# Shaping a minibinder for a tRNA methyltransferase

The target is tRNA1(Val) (adenine(37)-N6)-methyltransferase from a Crocinitomicaceae bacterium.

Target sequence: MVEKSYKPFQFKQFSIHQNNAAMKIGTDGILLGAWANTYKSKNIIDIGTGTGVIAIMQCQKNKKAFVDAIEISHQACIDAQNNINNCPWEKRIQLYECNLKKFIPIKKYDHIISNPPFFINSLSPENNERKKARHTEFLSYLDIMNFSLKYLSENGKTSIILPVKEGEKCILSSSKCNLHLTKKCYVKPKAHKNSHRLLLEFSKTKTDCIISHLIIENNERHDYTKEYKEITKNFYTIF

Starting binder sequence: MREILERDAKRILRKLEDPEFLEEQFDQHLKQLKEAEEKGDEKDIKYHIQRVQNLIAHYEEWLEENK

The two are predicted to dock like this:
Amino acid sequence: MVEKSYKPFQFKQFSIHQNNAAMKIGTDGILLGAWANTYKSKNIIDIGTGTGVIAIMQCQKNKKAFVDAIEISHQACIDAQNNINNCPWEKRIQLYECNLKKFIPIKKYDHIISNPPFFINSLSPENNERKKARHTEFLSYLDIMNFSLKYLSENGKTSIILPVKEGEKCILSSSKCNLHLTKKCYVKPKAHKNSHRLLLEFSKTKTDCIISHLIIENNERHDYTKEYKEITKNFYTIF
Amino acid sequence: MREILERDAKRILRKLEDPEFLEEQFDQHLKQLKEAEEKGDEKDIKYHIQRVQNLIAHYEEWLEENK
């Protein structure tokens, strides 16, 4: 058997291989996976799971949750299934290679999580991966909101990370339907920089919105803030 | 292996009230398994076998819990 000699991304309790996926692990996915309050959730869905990292993180955080993971990219799904097989919680994760718009769940979710692609209209790339990138244009915050309206349980939460501009549009879209913003976290890459991401939580039940801020690095590269270390320490080997 | 998986998939589908989505999932993977077998793509063969097996096991468990 011939295996590629790529080094996996090593976390404290699991590893992620990313030999085939077009979208690699980035800070956004890990931050969302750590930030989302899923500790008491029973049924979780990770939309656009990519390598499977967010789904696997939920099983580490929560010893009882079952996680559905949705991904349209065949190559990403090969990586995701391999990563699920190798993690300690494989029996609690079910992967679906499908378009979210065609997914019919057998249950409602008390937590919906997504780190979706950030573009809607990009330059058209070529053939195989570019065709999937164009289909990924249809996996937008609107698709996640529509899925939430239909399949989020009454006490459930939807957690999403978006660039600030797209996140504000997402908030505006939610105000026109029965999904209410309950948390808004402004994420700065460094203390002196503008926010580049929003972490957003929505619910079918209206409550006061909790506003917060998170800074990833202090002033020097790799000098992580106490807050960032605290939220991610159970995952990154260096913390 | 493909014939066994096809038989098991049909058994699950007959027990569901609204099988259309799961039928499409089985059809997608079983078709791609046949194509991977013709190409000799061992990684893709393993992937599609596993996907069908996982779906069968998942829905068997769900059916047992929701009789």

All structures and binding outcomes described here are computed predictions, with no laboratory measurement behind them.

## Aromatic side chains facing the target's Y96

What does Y59S, in helix 3 of the starting binder, do?

Result: Predicted affinity falls sharply. The tyrosine hydrogen-bonds to target Y96 and rests against target I106. Serine keeps a hydroxyl but is probably too short for either job. The mutant cannot be placed reliably on the target, so the starting design remains the parent sequence.

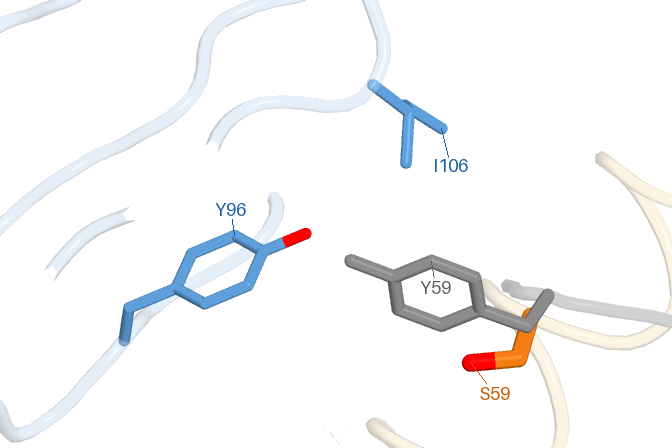
Y59S overlaid on the parent's pose near target Y96 and I106, with the old side chain gray, the new one orange and target residues blue. In every panel, a dashed line is a polar contact in that particular model; the description keeps to bonds found in a majority of the models.

How does the binder respond to F21N and Q25H together in helix 2?

Result: There is a large fall in predicted affinity. Binder F21 nestles among target Y96, C98, K102, F103 and I104, while Q25 hydrogen-bonds to the backbone of target E97. Small, polar asparagine seems a poor substitute for that ring, but the mutant's binding mode is uncertain and either replacement could be responsible.

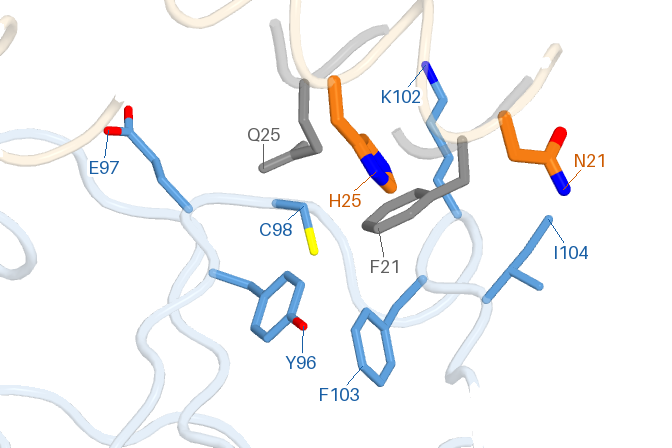
F21N and Q25H overlaid on the parent's pose, with target Y96, E97, C98, K102, F103 and I104.

What about a hydrophobic side chain at binder position 59, with Y59L?

Result: Predicted affinity falls steeply, and no dependable bound arrangement emerges. Leucine could in principle suit target I106, but it cannot hydrogen-bond to target Y96. Alongside the serine mutant, this suggests that the site favors tyrosine's reach and flat ring.

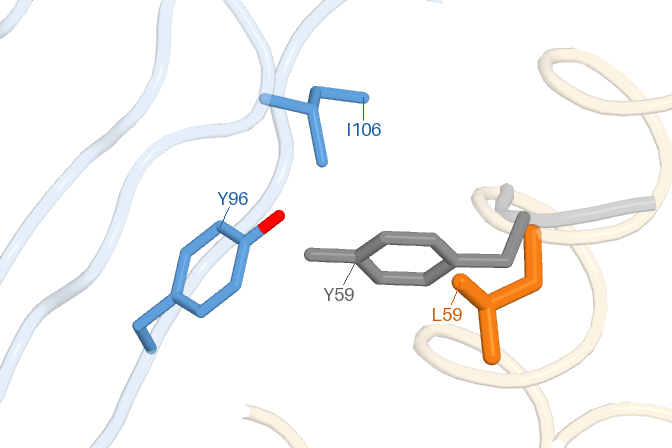
Y59L superimposed on the parent's pose beside target Y96 and I106.

## Along binder helices 2 and 3

What follows from pairing Y47R with R51L in helix 3?

Result: The pair lowers predicted affinity greatly. Binder Y47 lies across target helix residues H74, C77, I78 and Q81 and hydrogen-bonds to target E97. Binder R51 hydrogen-bonds to target Q81 and the L95 backbone. Losing the broad ring, the arginine's donors or both may explain the fall, though the new contacts are unresolved.

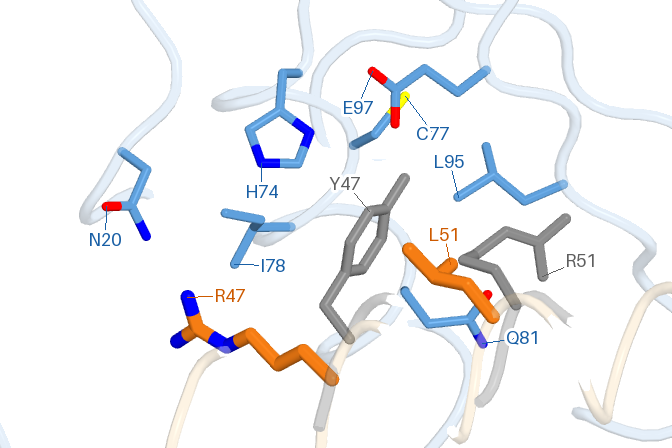
Y47R and R51L on the parent's pose, with target N20, H74, C77, I78, Q81, L95 and E97.

Does Q28D, in helix 2, make a difference?

Result: Predicted affinity falls a long way. Binder Q28 only grazes target E97, so there is little contact to lose. The mutant has no trustworthy docked structure, but repulsion between the new aspartate and that glutamate is a plausible cause.

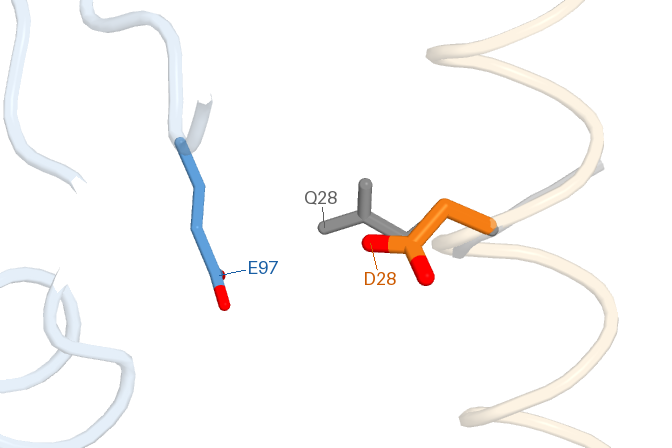
Q28D laid over the parent's pose next to target E97.

How do the neighboring helix 3 replacements N54S and L55M fare?

Result: This mutant's predicted affinity is far below the parent's. Binder N54 just brushes target Q81 and Q94, while L55 sits against target Y96. Serine shortens one side chain and methionine makes the other more flexible. With the mutant's placement uncertain, the contacts do not explain so large an effect.

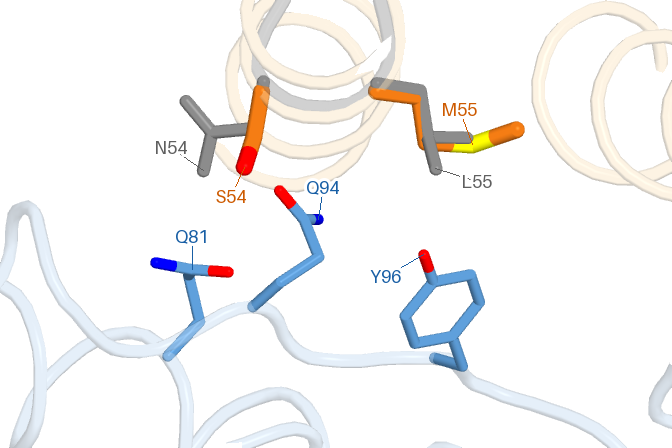
N54S and L55M on the parent's pose, with target Q81, Q94 and Y96.

What happens with F21Y in helix 2 and Y47A in helix 3?

Result: Predicted affinity drops heavily, and the mutant finds no convincing position on the target. F21Y adds a hydroxyl to the ring near target F103 and I104, where it might lack room or a partner. Y47A removes the ring covering target C77, I78 and Q81. Their effects cannot be separated.

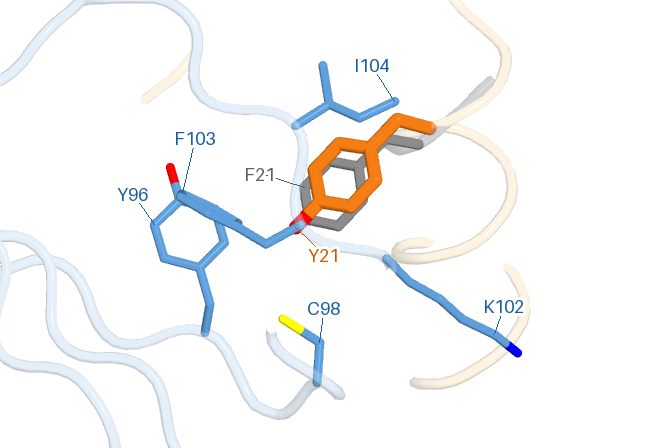
F21Y overlaid on the parent's pose among target Y96, C98, K102, F103 and I104.

And if Q25W is combined with R51D?

Result: A steep fall in predicted affinity follows. Binder Q25 and R51 hydrogen-bond to the target's strand backbone at E97 and L95, respectively. Tryptophan may be too bulky, and aspartate has neither arginine's length nor its donors. Both ideas are inferences, since the mutant's bound structure is unclear.

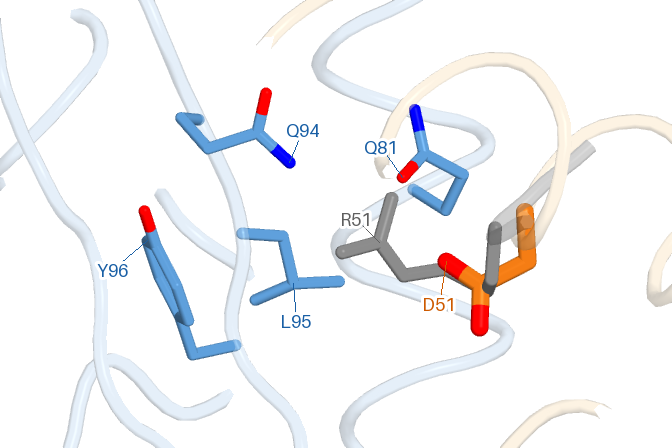
R51D superimposed on the parent's pose, with target Q81, Q94, L95 and Y96.

## Around the target's H74 and E97

What is the effect of Q32R in helix 2?

Result: Predicted affinity rises sharply. Glutamine here has no lasting contact with the target, whereas arginine forms a salt bridge with target E97. A long, positive side chain apparently suits this acidic spot, which agrees with the proposed repulsion in Q28D. Elsewhere, binder H48 meets target H74, while R51 loses its packing with target Q81 and H58 its hydrogen bond to target Y96. This mutant becomes the parent sequence.

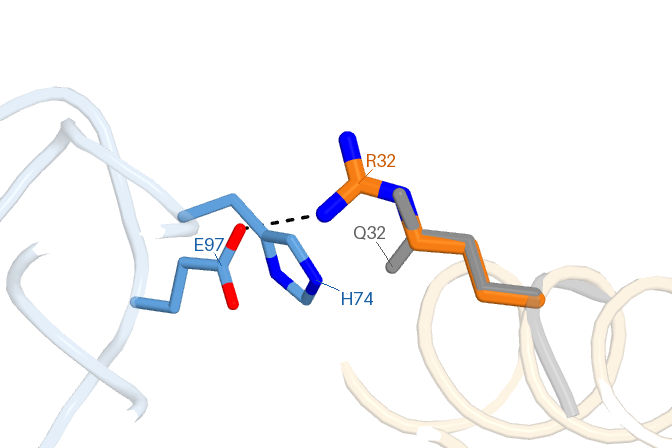
Q32R with target H74 and E97.

With R32 in place, what do Q28M in helix 2 and D44M in helix 3 do?

Result: Together they raise predicted affinity. Binder M28 lies against target E97, which glutamine only skimmed, and M44 trades aspartate's hydrogen bond to target H74 for nonpolar contact with target I78. Binder R32 now also leans on and hydrogen-bonds to target H74, and Q50 gains a hydrogen bond to target E90. In exchange, binder Y47 releases target H74 and E97, and binder K43 leaves target I78.

Better packing may outweigh those losses, although neither methionine can be credited alone. Both join R32 in the parent sequence.

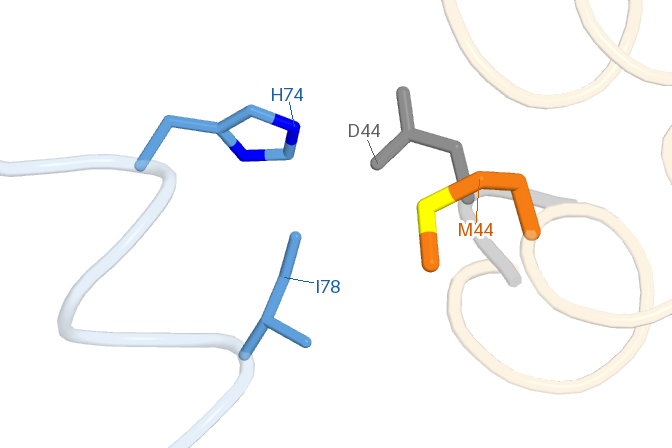
D44M with target H74 and I78.

## Along the target's strand from Q94 to C98

What comes of L55M and Y59M in helix 3?

Result: Predicted affinity falls. Binder M55 still contacts target Y96 and M59 still contacts target I106, but Y47 loses touch with target C77 and Q50 loses its bond to target E90. Flexible methionines may seat the helix less precisely than leucine and tyrosine do. Neither is carried forward.

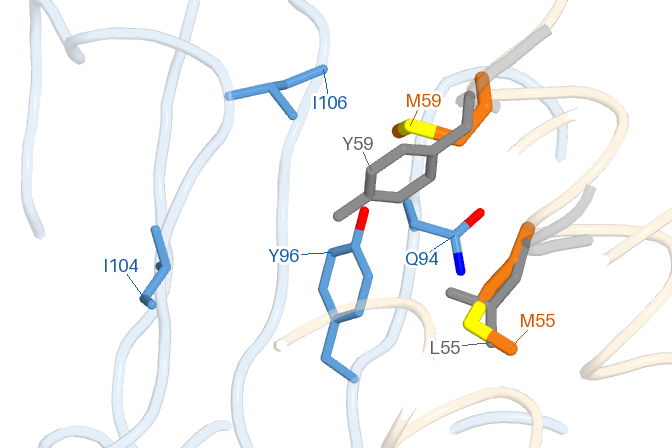
L55M and Y59M with target Q94, Y96, I104 and I106.

How does Q25R in helix 2 compare with the parent sequence?

Result: It brings a large fall in predicted affinity. Arginine keeps the hydrogen bond to the backbone of target E97 and adds contact with target C98, while binder Q50 loses its bond to target E90. These changes hardly account for the size of the fall. Histidine and tryptophan also appear here in poorer mutants, so the position may disfavor anything bulkier than glutamine.

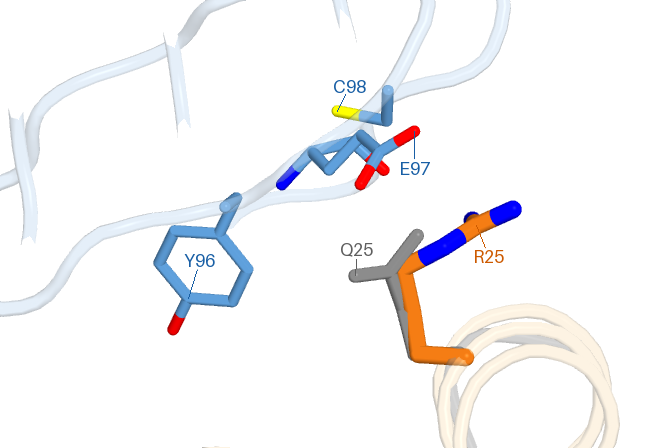
Q25R with target Y96, E97 and C98.

Where do K43R and R51H, both in helix 3, take the design?

Result: Predicted affinity goes down. Binder K43 has no consistent partner in this parent, and R43 makes only glancing contact with target N20. Binder H51 still touches target L95 and forms a hydrogen bond to target Q81, but gives up arginine's packing there and its bond to the L95 backbone. Histidine's shorter reach is a reasonable suspect, though the pair does not isolate it.

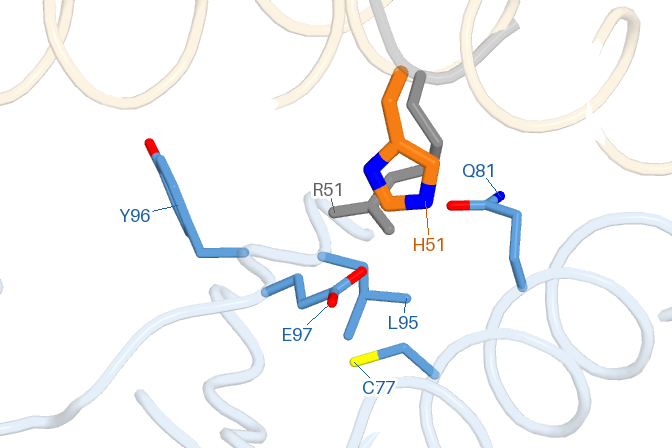
R51H with target C77, Q81, L95, Y96 and E97.

## Helix 3, from target I78 to I106

What do the branched replacements M44V and Y59I do?

Result: Predicted affinity falls by a wide margin. Binder M44 rests on target I78, but valine scarcely reaches it or target H74. Isoleucine likewise fails to sustain tyrosine's contact with target I106. Binder Y47 regains target H74 and E97, and R51 hydrogen-bonds to target Q81, while R32 loses target H74 and Q50 loses target E90. Both new side chains are hydrophobic, so insufficient length may be the problem at either site.

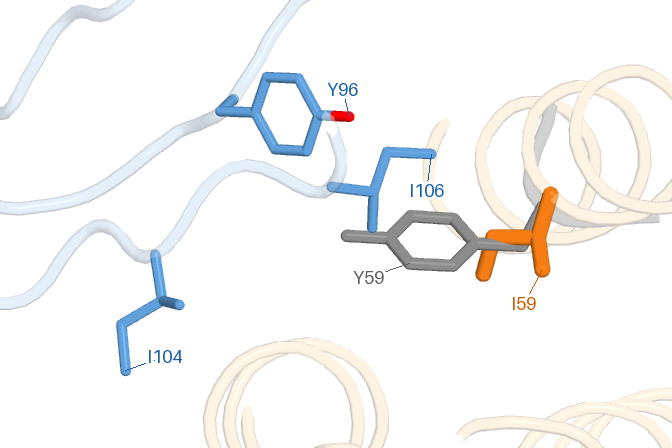
Y59I with target Y96, I104 and I106.

How does R51Y behave on its own?

Result: The replacement lowers predicted affinity. Arginine lies along target Q81 and L95 and hydrogen-bonds to the L95 backbone. Tyrosine shifts to target Y96 and E97, bonding to the E97 backbone instead. Binder H29 and Y47 recover earlier contacts, but M28 loses its packing with target E97 and R32 its packing with target H74. The ring seems to compete for an occupied patch while leaving arginine's site vacant.

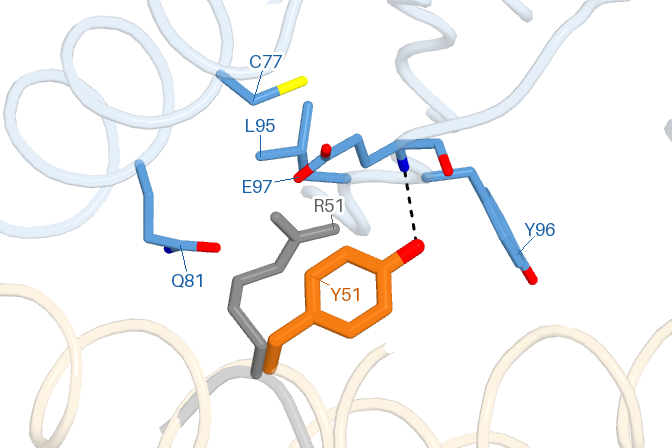
R51Y with target C77, Q81, L95, Y96 and E97.

What does exchanging one aromatic for another, W62Y, do near the end of helix 3?

Result: Predicted affinity holds about level. Tryptophan rests against target I106 and hydrogen-bonds to its backbone, while tyrosine keeps only the packing. That suggests the hydrogen bond adds little. The parent sequence keeps W62.

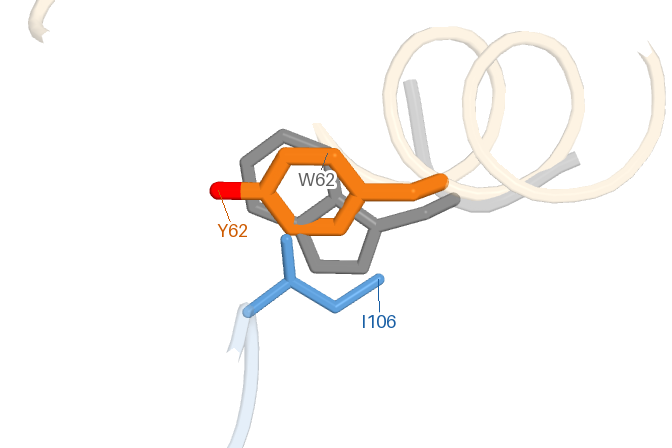
W62Y with target I106.

## The whole interface

The best design carries Q28M, Q32R and D44M. Its predicted affinity is far above that of the starting binder, and its interface is modelled with confidence.

Final binder sequence: MREILERDAKRILRKLEDPEFLEEQFDMHLKRLKEAEEKGDEKMIKYHIQRVQNLIAHYEEWLEENK

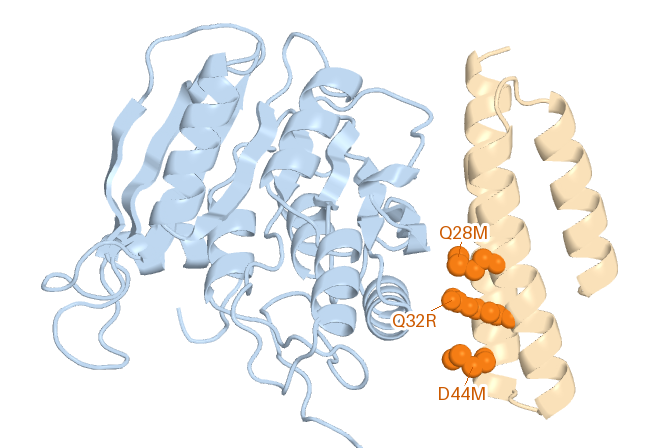
The final complex, with the target pale blue, the binder pale orange and side chains that differ from the start shown as orange spheres.

The predictions favor a binder that complements target E97 from helix 2. Arginine at binder position 32 supplies a salt bridge and the clearest single gain, while glutamine at 25 bonds to the target backbone. Methionines at 28 and 44, favored as a pair, add packing against target E97 and I78.

Aromatic residues appear to carry much of the remaining surface: F21 beside the target's K102 to I104 loop segment, Y47 across the target helix, and Y59 against target I106. The evidence is most direct for Y59, since F21 and Y47 change only in double mutants, as does L55 beside target Y96. Binder position 51 does best with arginine, which spans target Q81 and the L95 backbone, and position 62 accepts tryptophan or tyrosine.

The predictions argue against aspartate at binder position 28, bulkier side chains at 25 and nonaromatic ones at 59. They favor hydrophobic and charged groups where length, shape and partner all match: arginine raises predicted affinity sharply at position 32 and lowers it sharply at 25, although both touch target E97.